# Mutational analysis of a minibinder against a rose leucine-rich repeat domain

The target was a putative leucine-rich repeat domain from an L domain-containing protein of Rosa chinensis.

Target sequence: MRFCENLETIPSSDKLTSLRSLEIRGCNKLTCLPNGLPASSQSCNLTRLKELTIGPFCEELDAFPAFQAIPQLESLKIYGWRKLKSLPEQIQHLPSLRHMKILGFHGVEAIPEWLGNLASLEDLTIQGCASLKYLPSVEAMQRLTKLKEIDIIGCPLLEERCTEESGPELHKIRHLPFIKIGDTRIEN

Starting binder sequence: QEISLALGGIDLDELVEIILEAIENDRSSREVWIRFRKRVAADEDGLDAEMFTYFLFELLDYIEDRGGRVSREELREVMEELKDEYIRIFENR

The predicted pose of the binder on its target:
Amino acid sequence: MRFCENLETIPSSDKLTSLRSLEIRGCNKLTCLPNGLPASSQSCNLTRLKELTIGPFCEELDAFPAFQAIPQLESLKIYGWRKLKSLPEQIQHLPSLRHMKILGFHGVEAIPEWLGNLASLEDLTIQGCASLKYLPSVEAMQRLTKLKEIDIIGCPLLEERCTEESGPELHKIRHLPFIKIGDTRIEN
Amino acid sequence: QEISLALGGIDLDELVEIILEAIENDRSSREVWIRFRKRVAADEDGLDAEMFTYFLFELLDYIEDRGGRVSREELREVMEELKDEYIRIFENR
Repeated sequence: MRFCENLETIPSSDKLTSLRSLEIRGCNKLTCLPNGLPASSQSCNLTRLKELTIGPFCEELDAFPAFQAIPQLESLKIYGWRKLKSLPEQIQHLPSLRHMKILGFHGVEAIPEWLGNLASLEDLTIQGCASLKYLPSVEAMQRLTKLKEIDIIGCPLLEERCTEESGPELHKIRHLPFIKIGDTRIEN
Repeated sequence: QEISLALGGIDLDELVEIILEAIENDRSSREVWIRFRKRVAADEDGLDAEMFTYFLFELLDYIEDRGGRVSREELREVMEELKDEYIRIFENR
């Protein structure tokens, strides 16, 4: 499923229960995914979804579209916009998430501590986050026991704080097997 | 005109050649980003920078998913699809 310019909600249907991949792009008026209404367990129609792409959007929405846990989701790619000042906290409820990519969260300054709740996370890619300065604490990063690779590119402020000899952010990820920061690669 | 303006005046044919050169020399998509980030940062209107970030990283993701095995024809097709999507997205802003 791809592109829904004027859609405010995605209708629930039996056809959604078999979807493995969903791509929602250019949906200016979207307020939630089918399973995204607060406190609604009957909205878990995306029970087989493995891959989800959300964005880009034509307008700067007031908030990221709501969604609940998608129990089998393994791969998430999300696009930000300038007005959005934090990553959507709903991401922390994705128990099977292995691959996460964020792109264009221009107004976000810090990756939140709840990132450490993504116990299945194997790789994290952070692209084009111009204001990003801070990773979560070393304690939160160490809770990601399956995390093998972090890839940071197009994030000049975070890159600077990771690559300087006295930079305060590198120690938070130095334990990872594979680290890509701008031009720099560190293998442990 | 739309992608050329968004990319800070970068010729799409020039970008194809740079990407193919990087592939031939086993260079990463990161080197492509670094070569063009300065041109993106020089765009004072801001819209071109946002469009370029989306366009380039999505293109580079496509290439990396294929292990760098992308033909000139494939690159042009992906660029045309992204151009059409960018026009649709940003004309509504």

All structures and binding effects reported here came from computation rather than experiment.

## 1. p.Tyr54Ser

The modelled interface deteriorated with p.Tyr54Ser. In the starting binder, Tyr54 on helix 3 lay against target Pro56 and Tyr79, whereas the mutant could not be placed reliably on the target. Serine was probably too small to cover the surface that the aromatic ring had occupied. The starting binder remained the template.

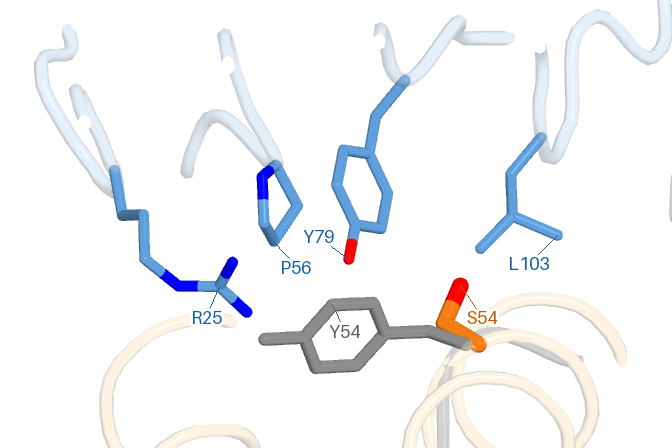
The p.Tyr54Ser mutant laid onto the earlier pose, with the old side chain in gray, the new one in orange and target Arg25, Pro56, Tyr79 and Leu103 in blue. Dashes in these pictures mark polar contacts in a single prediction; the text goes by what most predictions agree on, which may be fewer bonds.

## 2. p.Thr53Val/p.Arg88Met

Predicted affinity decreased for p.Thr53Val/p.Arg88Met. Binder Thr53 (helix 3) had grazed target Leu103, His106 and Gly128, and Arg88 (helix 4) had grazed target Glu5 and Cys58. The mutant's position on the target was uncertain. Removing a hydroxyl near a histidine or a positive charge near a glutamate could each have been costly, but the effects were not separable. Neither mutation was kept.

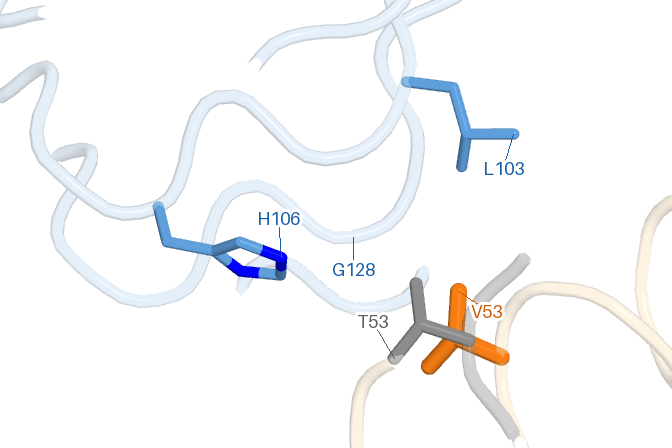
Close-up of p.Thr53Val, laid onto the earlier pose, with target Leu103, His106 and Gly128.

## 3. p.Phe57Ile

With p.Phe57Ile, the modelled interface improved. The phenylalanine on helix 3 had contacted target Leu103, Gln127 and Ile153; isoleucine instead met Tyr79 and Leu103, and the binder shifted. Binder Trp33 gained packing against target Gln127 and Gly128, and Ala41 reached target Pro156. The smaller, branched side chain may have let helix 2 settle closer, outweighing the loss of a hydrogen bond (binder Glu58 to target Tyr79) and a salt bridge (binder Asp61 to target Lys101). This design became the template.

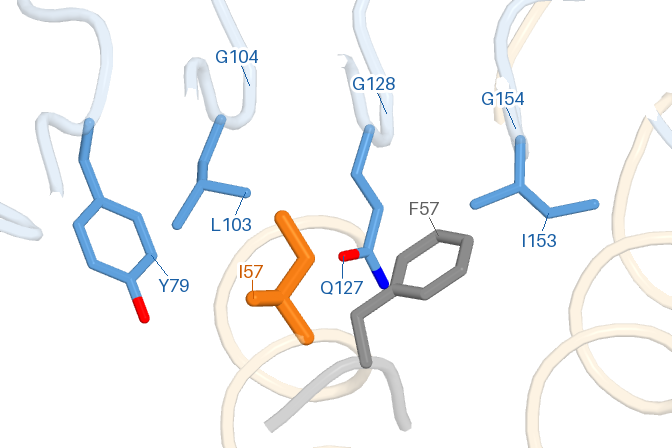
Close-up of p.Phe57Ile among target residues including Tyr79, Leu103, Gln127 and Ile153.

## 4. p.Ala49Lys/p.Thr53Ser

The helix 3 pair p.Ala49Lys/p.Thr53Ser decreased predicted affinity. Binder Ala49 had lightly touched target His106, but lysine found no stable partner. Thr53 had rested on target Gly128, while serine only brushed His106. Binder Asp61 regained its salt bridge to target Lys101, but Trp33 and Ile34 lost packing against target Gln127 and Asp183, respectively. The missing threonine methyl may have loosened the fit, although the lysine could equally have been responsible. The template was unchanged.

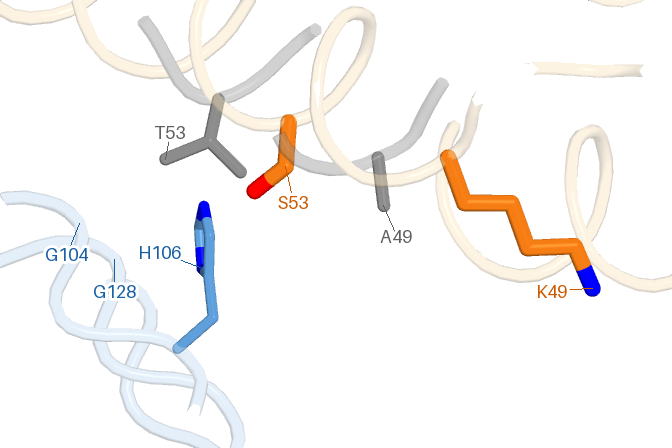
Close-up of p.Ala49Lys/p.Thr53Ser with target Gly104, His106 and Gly128.

## 5. p.Thr53Leu

A large decrease in predicted affinity followed p.Thr53Leu. Where binder Thr53 had sat against target Gly128, leucine left the complex without a dependable arrangement. A contact with glycine lies close to the target backbone, so there was probably little room for a longer side chain. The earlier valine and serine designs were consistent with a need for both threonine's shape and its hydroxyl, though each carried a second mutation. Threonine was retained.

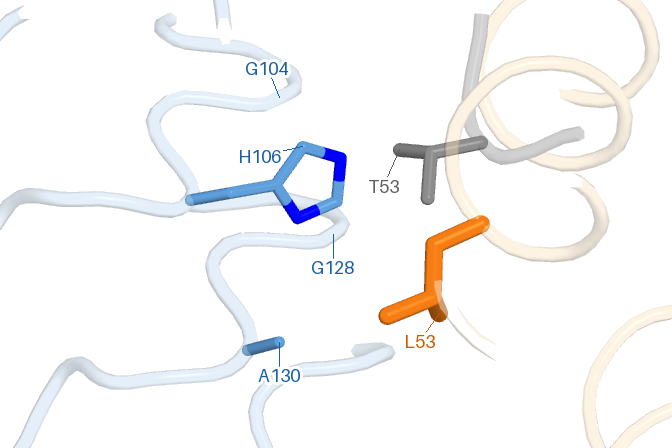
Close-up of p.Thr53Leu with target Gly104, His106, Gly128 and Ala130.

## 6. p.Leu60Asn

The modelled interface deteriorated sharply under p.Leu60Asn. Both side chains at this helix 3 position made only marginal contact with target Gln127. The binder shifted, and Glu58 and Asp61 even recovered their interactions with target Tyr79 and Lys101, so the contacts did not explain the result. Leucine may have supported the binder's own helical packing, a role to which polar asparagine is poorly suited. The mutation was discarded.

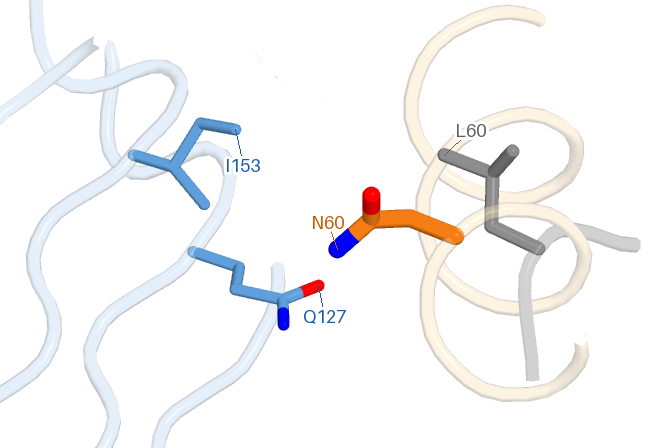
Close-up of p.Leu60Asn with target Gln127 and Ile153.

## 7. p.Ala49Gln

Introducing p.Ala49Gln greatly decreased predicted affinity. Binder Ala49 had only skimmed target His106, yet the glutamine mutant had no well-defined binding mode. Together with the earlier lysine design, this suggested that long polar side chains were poorly tolerated here, perhaps for lack of space. The template kept its alanine.

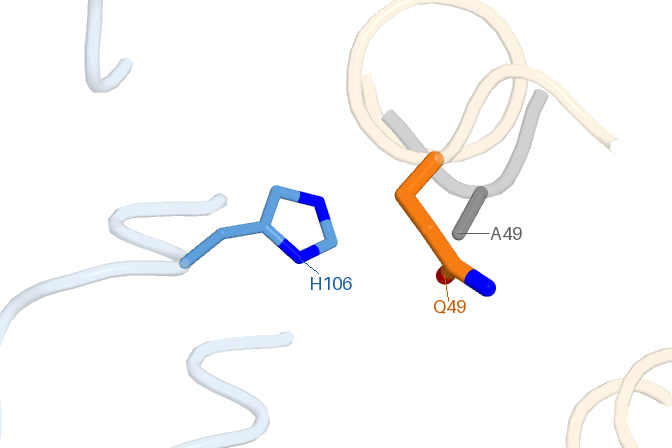
The p.Ala49Gln mutant laid onto the earlier pose, beside target His106.

## 8. p.Glu14Asp

Predicted affinity was essentially unchanged by p.Glu14Asp. Neither residue at this helix 1 position made persistent contact with the target, and the charge was conserved, which presumably accounted for the neutral result. The mutation was not adopted.

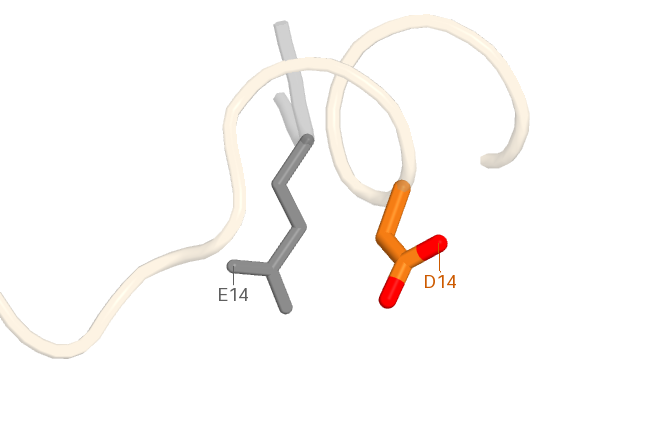
Close-up of p.Glu14Asp, with no target residue near enough to be drawn.

## 9. p.Trp33Met/p.Arg93Gln

For p.Trp33Met/p.Arg93Gln, the modelled interface deteriorated severely. Binder Trp33 on helix 2 had covered target Gln127, Gly128, Ile153 and Gly154. The C-terminal Arg93 had formed a salt bridge with target Glu59, while lying near the similarly charged target Arg82. The mutant could not be positioned with confidence. Flexible methionine would be a poor substitute for a broad ring lying over glycines, but this design did not distinguish that loss from the loss of the arginine. Both mutations were rejected.

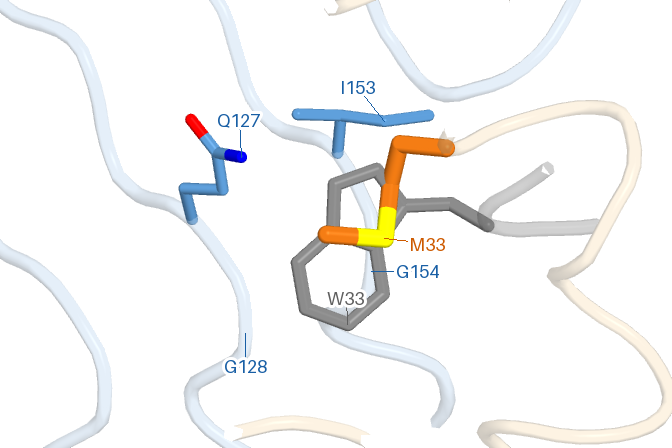
Close-up of p.Trp33Met with target Gln127, Gly128, Ile153 and Gly154.

## 10. p.Glu31Lys/p.Ala41Val

Predicted affinity increased with p.Glu31Lys/p.Ala41Val, both on helix 2. Binder Glu31 had lacked a steady partner, whereas lysine lay against target Asp183, a plausible benefit of reversing the charge. Valine preserved the contact of Ala41 with target Pro156 and offered it more nonpolar surface. Binder Arg93 no longer lay near target Arg82, although Arg30 now approached another positive residue, target Lys180. Neither mutation could be credited alone, and both entered the template.

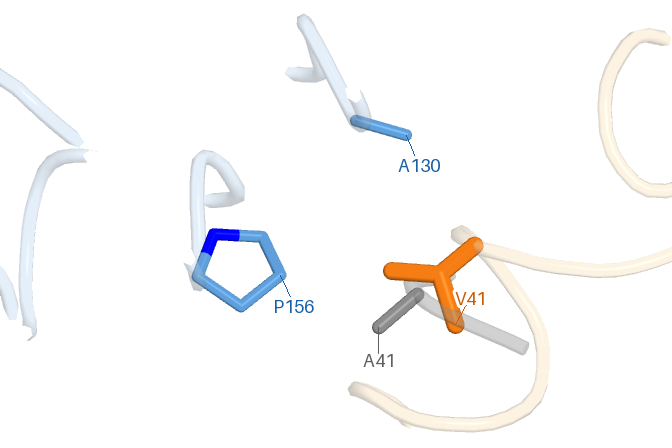
Close-up of p.Ala41Val with target Ala130 and Pro156.

## 11. p.Glu50Thr

The mutation p.Glu50Thr caused the modelled interface to deteriorate. Binder Glu50 on helix 3 had leaned against target His106; threonine kept that contact and added a hydrogen bond. Binder Tyr54 also gained interactions with target Trp81 and the Arg82 backbone, so the contacts gave no clear explanation. Glutamate's stronger helix preference, or its charge near target Arg82, may have mattered more. It stayed in the template.

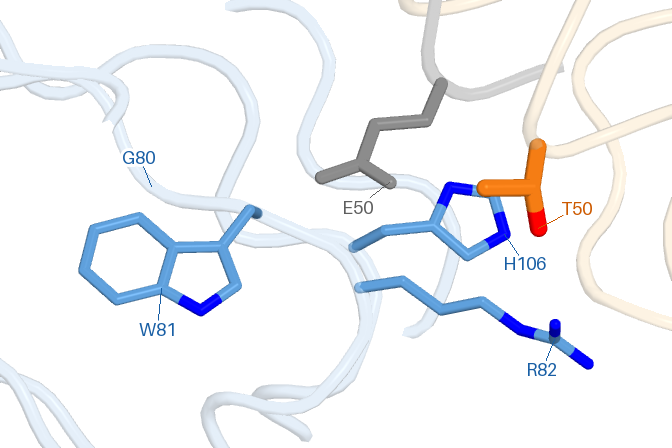
Close-up of p.Glu50Thr with target Gly80, Trp81, Arg82 and His106.

## 12. p.Arg93Gln

On its own, p.Arg93Gln decreased predicted affinity. In the current template, binder Arg93 rested on target Asn28, whereas glutamine made only slight contact with target Arg82. The binder shifted: Ile34 and Asp61 gained packing against target Gly182 and Tyr79, but Tyr54 lost its hydrogen bond to the target Gly80 backbone, and Arg88 its salt bridge to target Glu5. The terminal arginine apparently helped to hold the pose and may have accounted for part of the loss in design 9. It was retained.

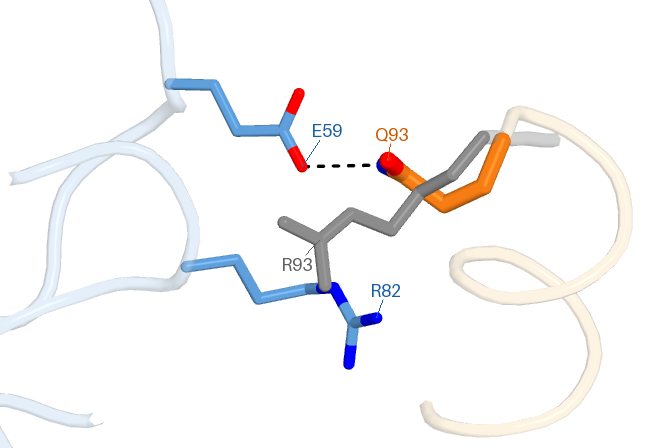
Close-up of p.Arg93Gln, with the old binder laid onto the new pose, near target Glu59 and Arg82.

## 13. p.Ile57Leu

Predicted affinity decreased steeply with p.Ile57Leu. Binder Ile57 had contacted target Tyr79, Leu103 and Gln127, and leucine no longer reached Tyr79. As the pose shifted, binder Ile34 gained target Gly182, but Tyr54 lost its hydrogen bond to the target Gly80 backbone. Leucine and phenylalanine both failed to pack against Tyr79, suggesting that isoleucine's branching near the backbone mattered more than hydrophobicity alone. The template was left as it was.

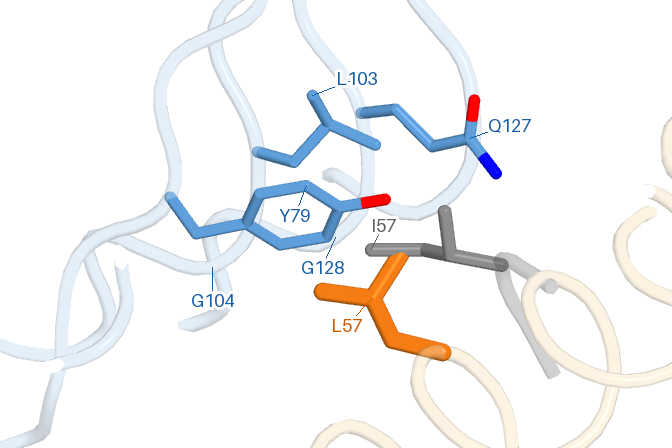
Close-up of p.Ile57Leu with target residues including Tyr79, Leu103 and Gln127.

## 14. p.Glu58Asp

The modelled interface improved on introducing p.Glu58Asp in helix 3. Aspartate maintained the glutamate's salt bridge with target Arg25 and additionally packed against and hydrogen-bonded to target Tyr79. Binder Tyr86 also gained a hydrogen bond to Arg25. The shorter side chain probably placed its carboxylate where it could engage both target residues. This design became the template.

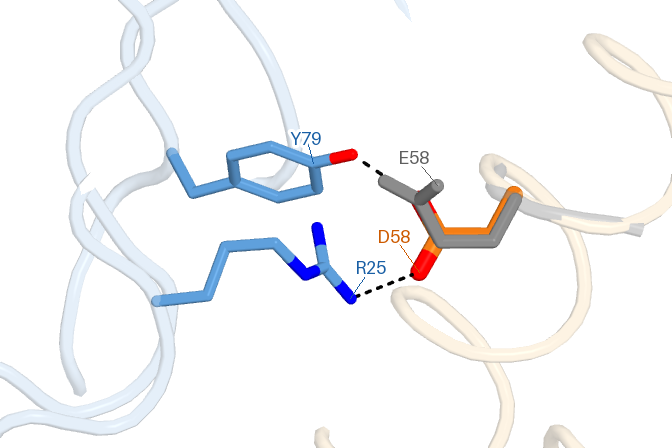
Close-up of p.Glu58Asp with target Arg25 and Tyr79.

## 15. p.Arg37Met

An increase in predicted affinity accompanied p.Arg37Met on helix 2. The arginine had contacted only target Pro156, while methionine extended across Gly128, Ala130, Gly154 and Pro156. An uncharged, flexible chain likely suited this patch of small, nonpolar residues better. Binder Lys31 now formed a salt bridge with target Asp183, and Ile34 packed against target Ile153 and Gly182, although Arg30 and Ile57 lost packing against target Lys180 and Gln127, respectively. The mutation was carried into the template.

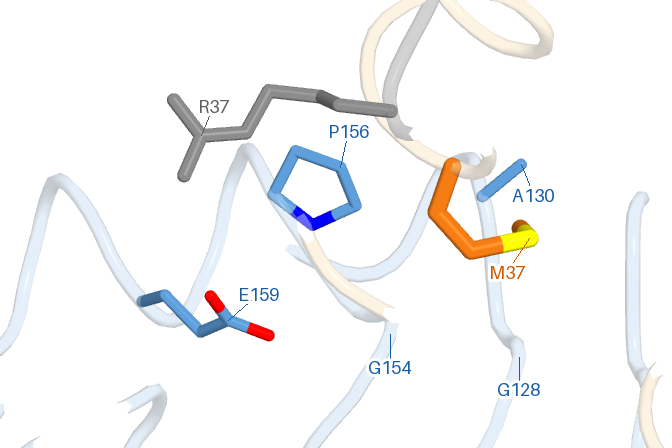
Close-up of p.Arg37Met with target Gly128, Ala130, Gly154, Pro156 and Glu159.

## 16. p.Leu47Glu

With p.Leu47Glu, predicted affinity stayed about level. Binder Leu47 on helix 3 had no lasting target contact, and glutamate merely brushed target Arg82 without forming a salt bridge. Binder Asp58 packed more against target Tyr79, while Tyr54 lost a hydrogen bond to the target Trp81 backbone and Arg88 lost its salt bridge to target Glu5. These changes had no evident net effect, and the mutation was not kept.

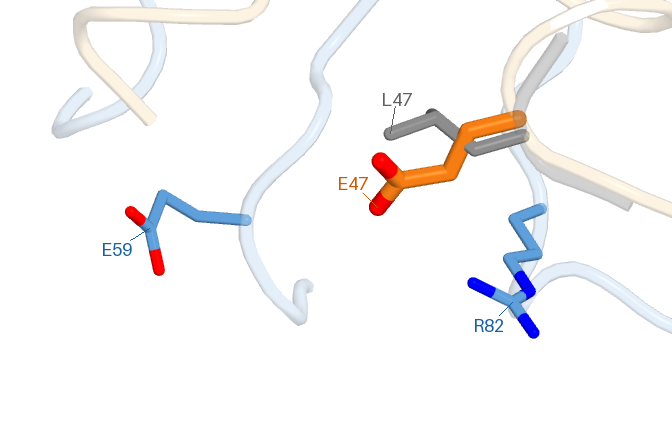
Close-up of p.Leu47Glu with target Glu59 and Arg82.

## Final design and target preferences

Design 15 was the best overall, carrying p.Glu31Lys/p.Arg37Met/p.Ala41Val/p.Phe57Ile/p.Glu58Asp. Its interface was modelled with confidence, and its predicted affinity was greatly increased over that of the starting binder.

Final binder sequence: QEISLALGGIDLDELVEIILEAIENDRSSRKVWIRFMKRVVADEDGLDAEMFTYFLIDLLDYIEDRGGRVSREELREVMEELKDEYIRIFENR

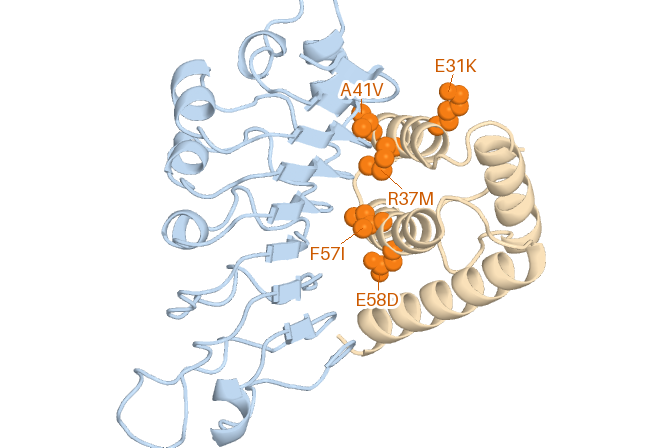
The whole final complex, with the target in pale blue, the binder in pale orange and the side chains that differ from the start as orange spheres.

On binder helix 2, the predictions favored nonpolar cover for the target surface formed by Gly128, Ala130, Ile153, Gly154 and Pro156, supplied by Trp33, Ile34, Met37 and Val41. Beside this patch, binder Arg30 and Lys31 paired with target Asp151 and Asp183. On helix 3, they favored a compact threonine at 53 against target His106 and Gly128, a tyrosine at 54 against target Pro56, Gly80 and Trp81, and isoleucine at 57 against target Tyr79 and Leu103. A short acid at 58 suited target Arg25 and Tyr79, while binder Asp61 paired with target Lys77. Helix 4 completed the interface, with Tyr86 and Ile89 against target Phe3 and Arg88 paired with target Glu5.

The predictions argued against long polar residues at binder position 49, leucine at 53, serine at 54, and leucine or phenylalanine at 57. They also favored keeping Glu50, Leu60 and Arg93, whose sparse or shifting contacts understated the modelled cost of replacing them.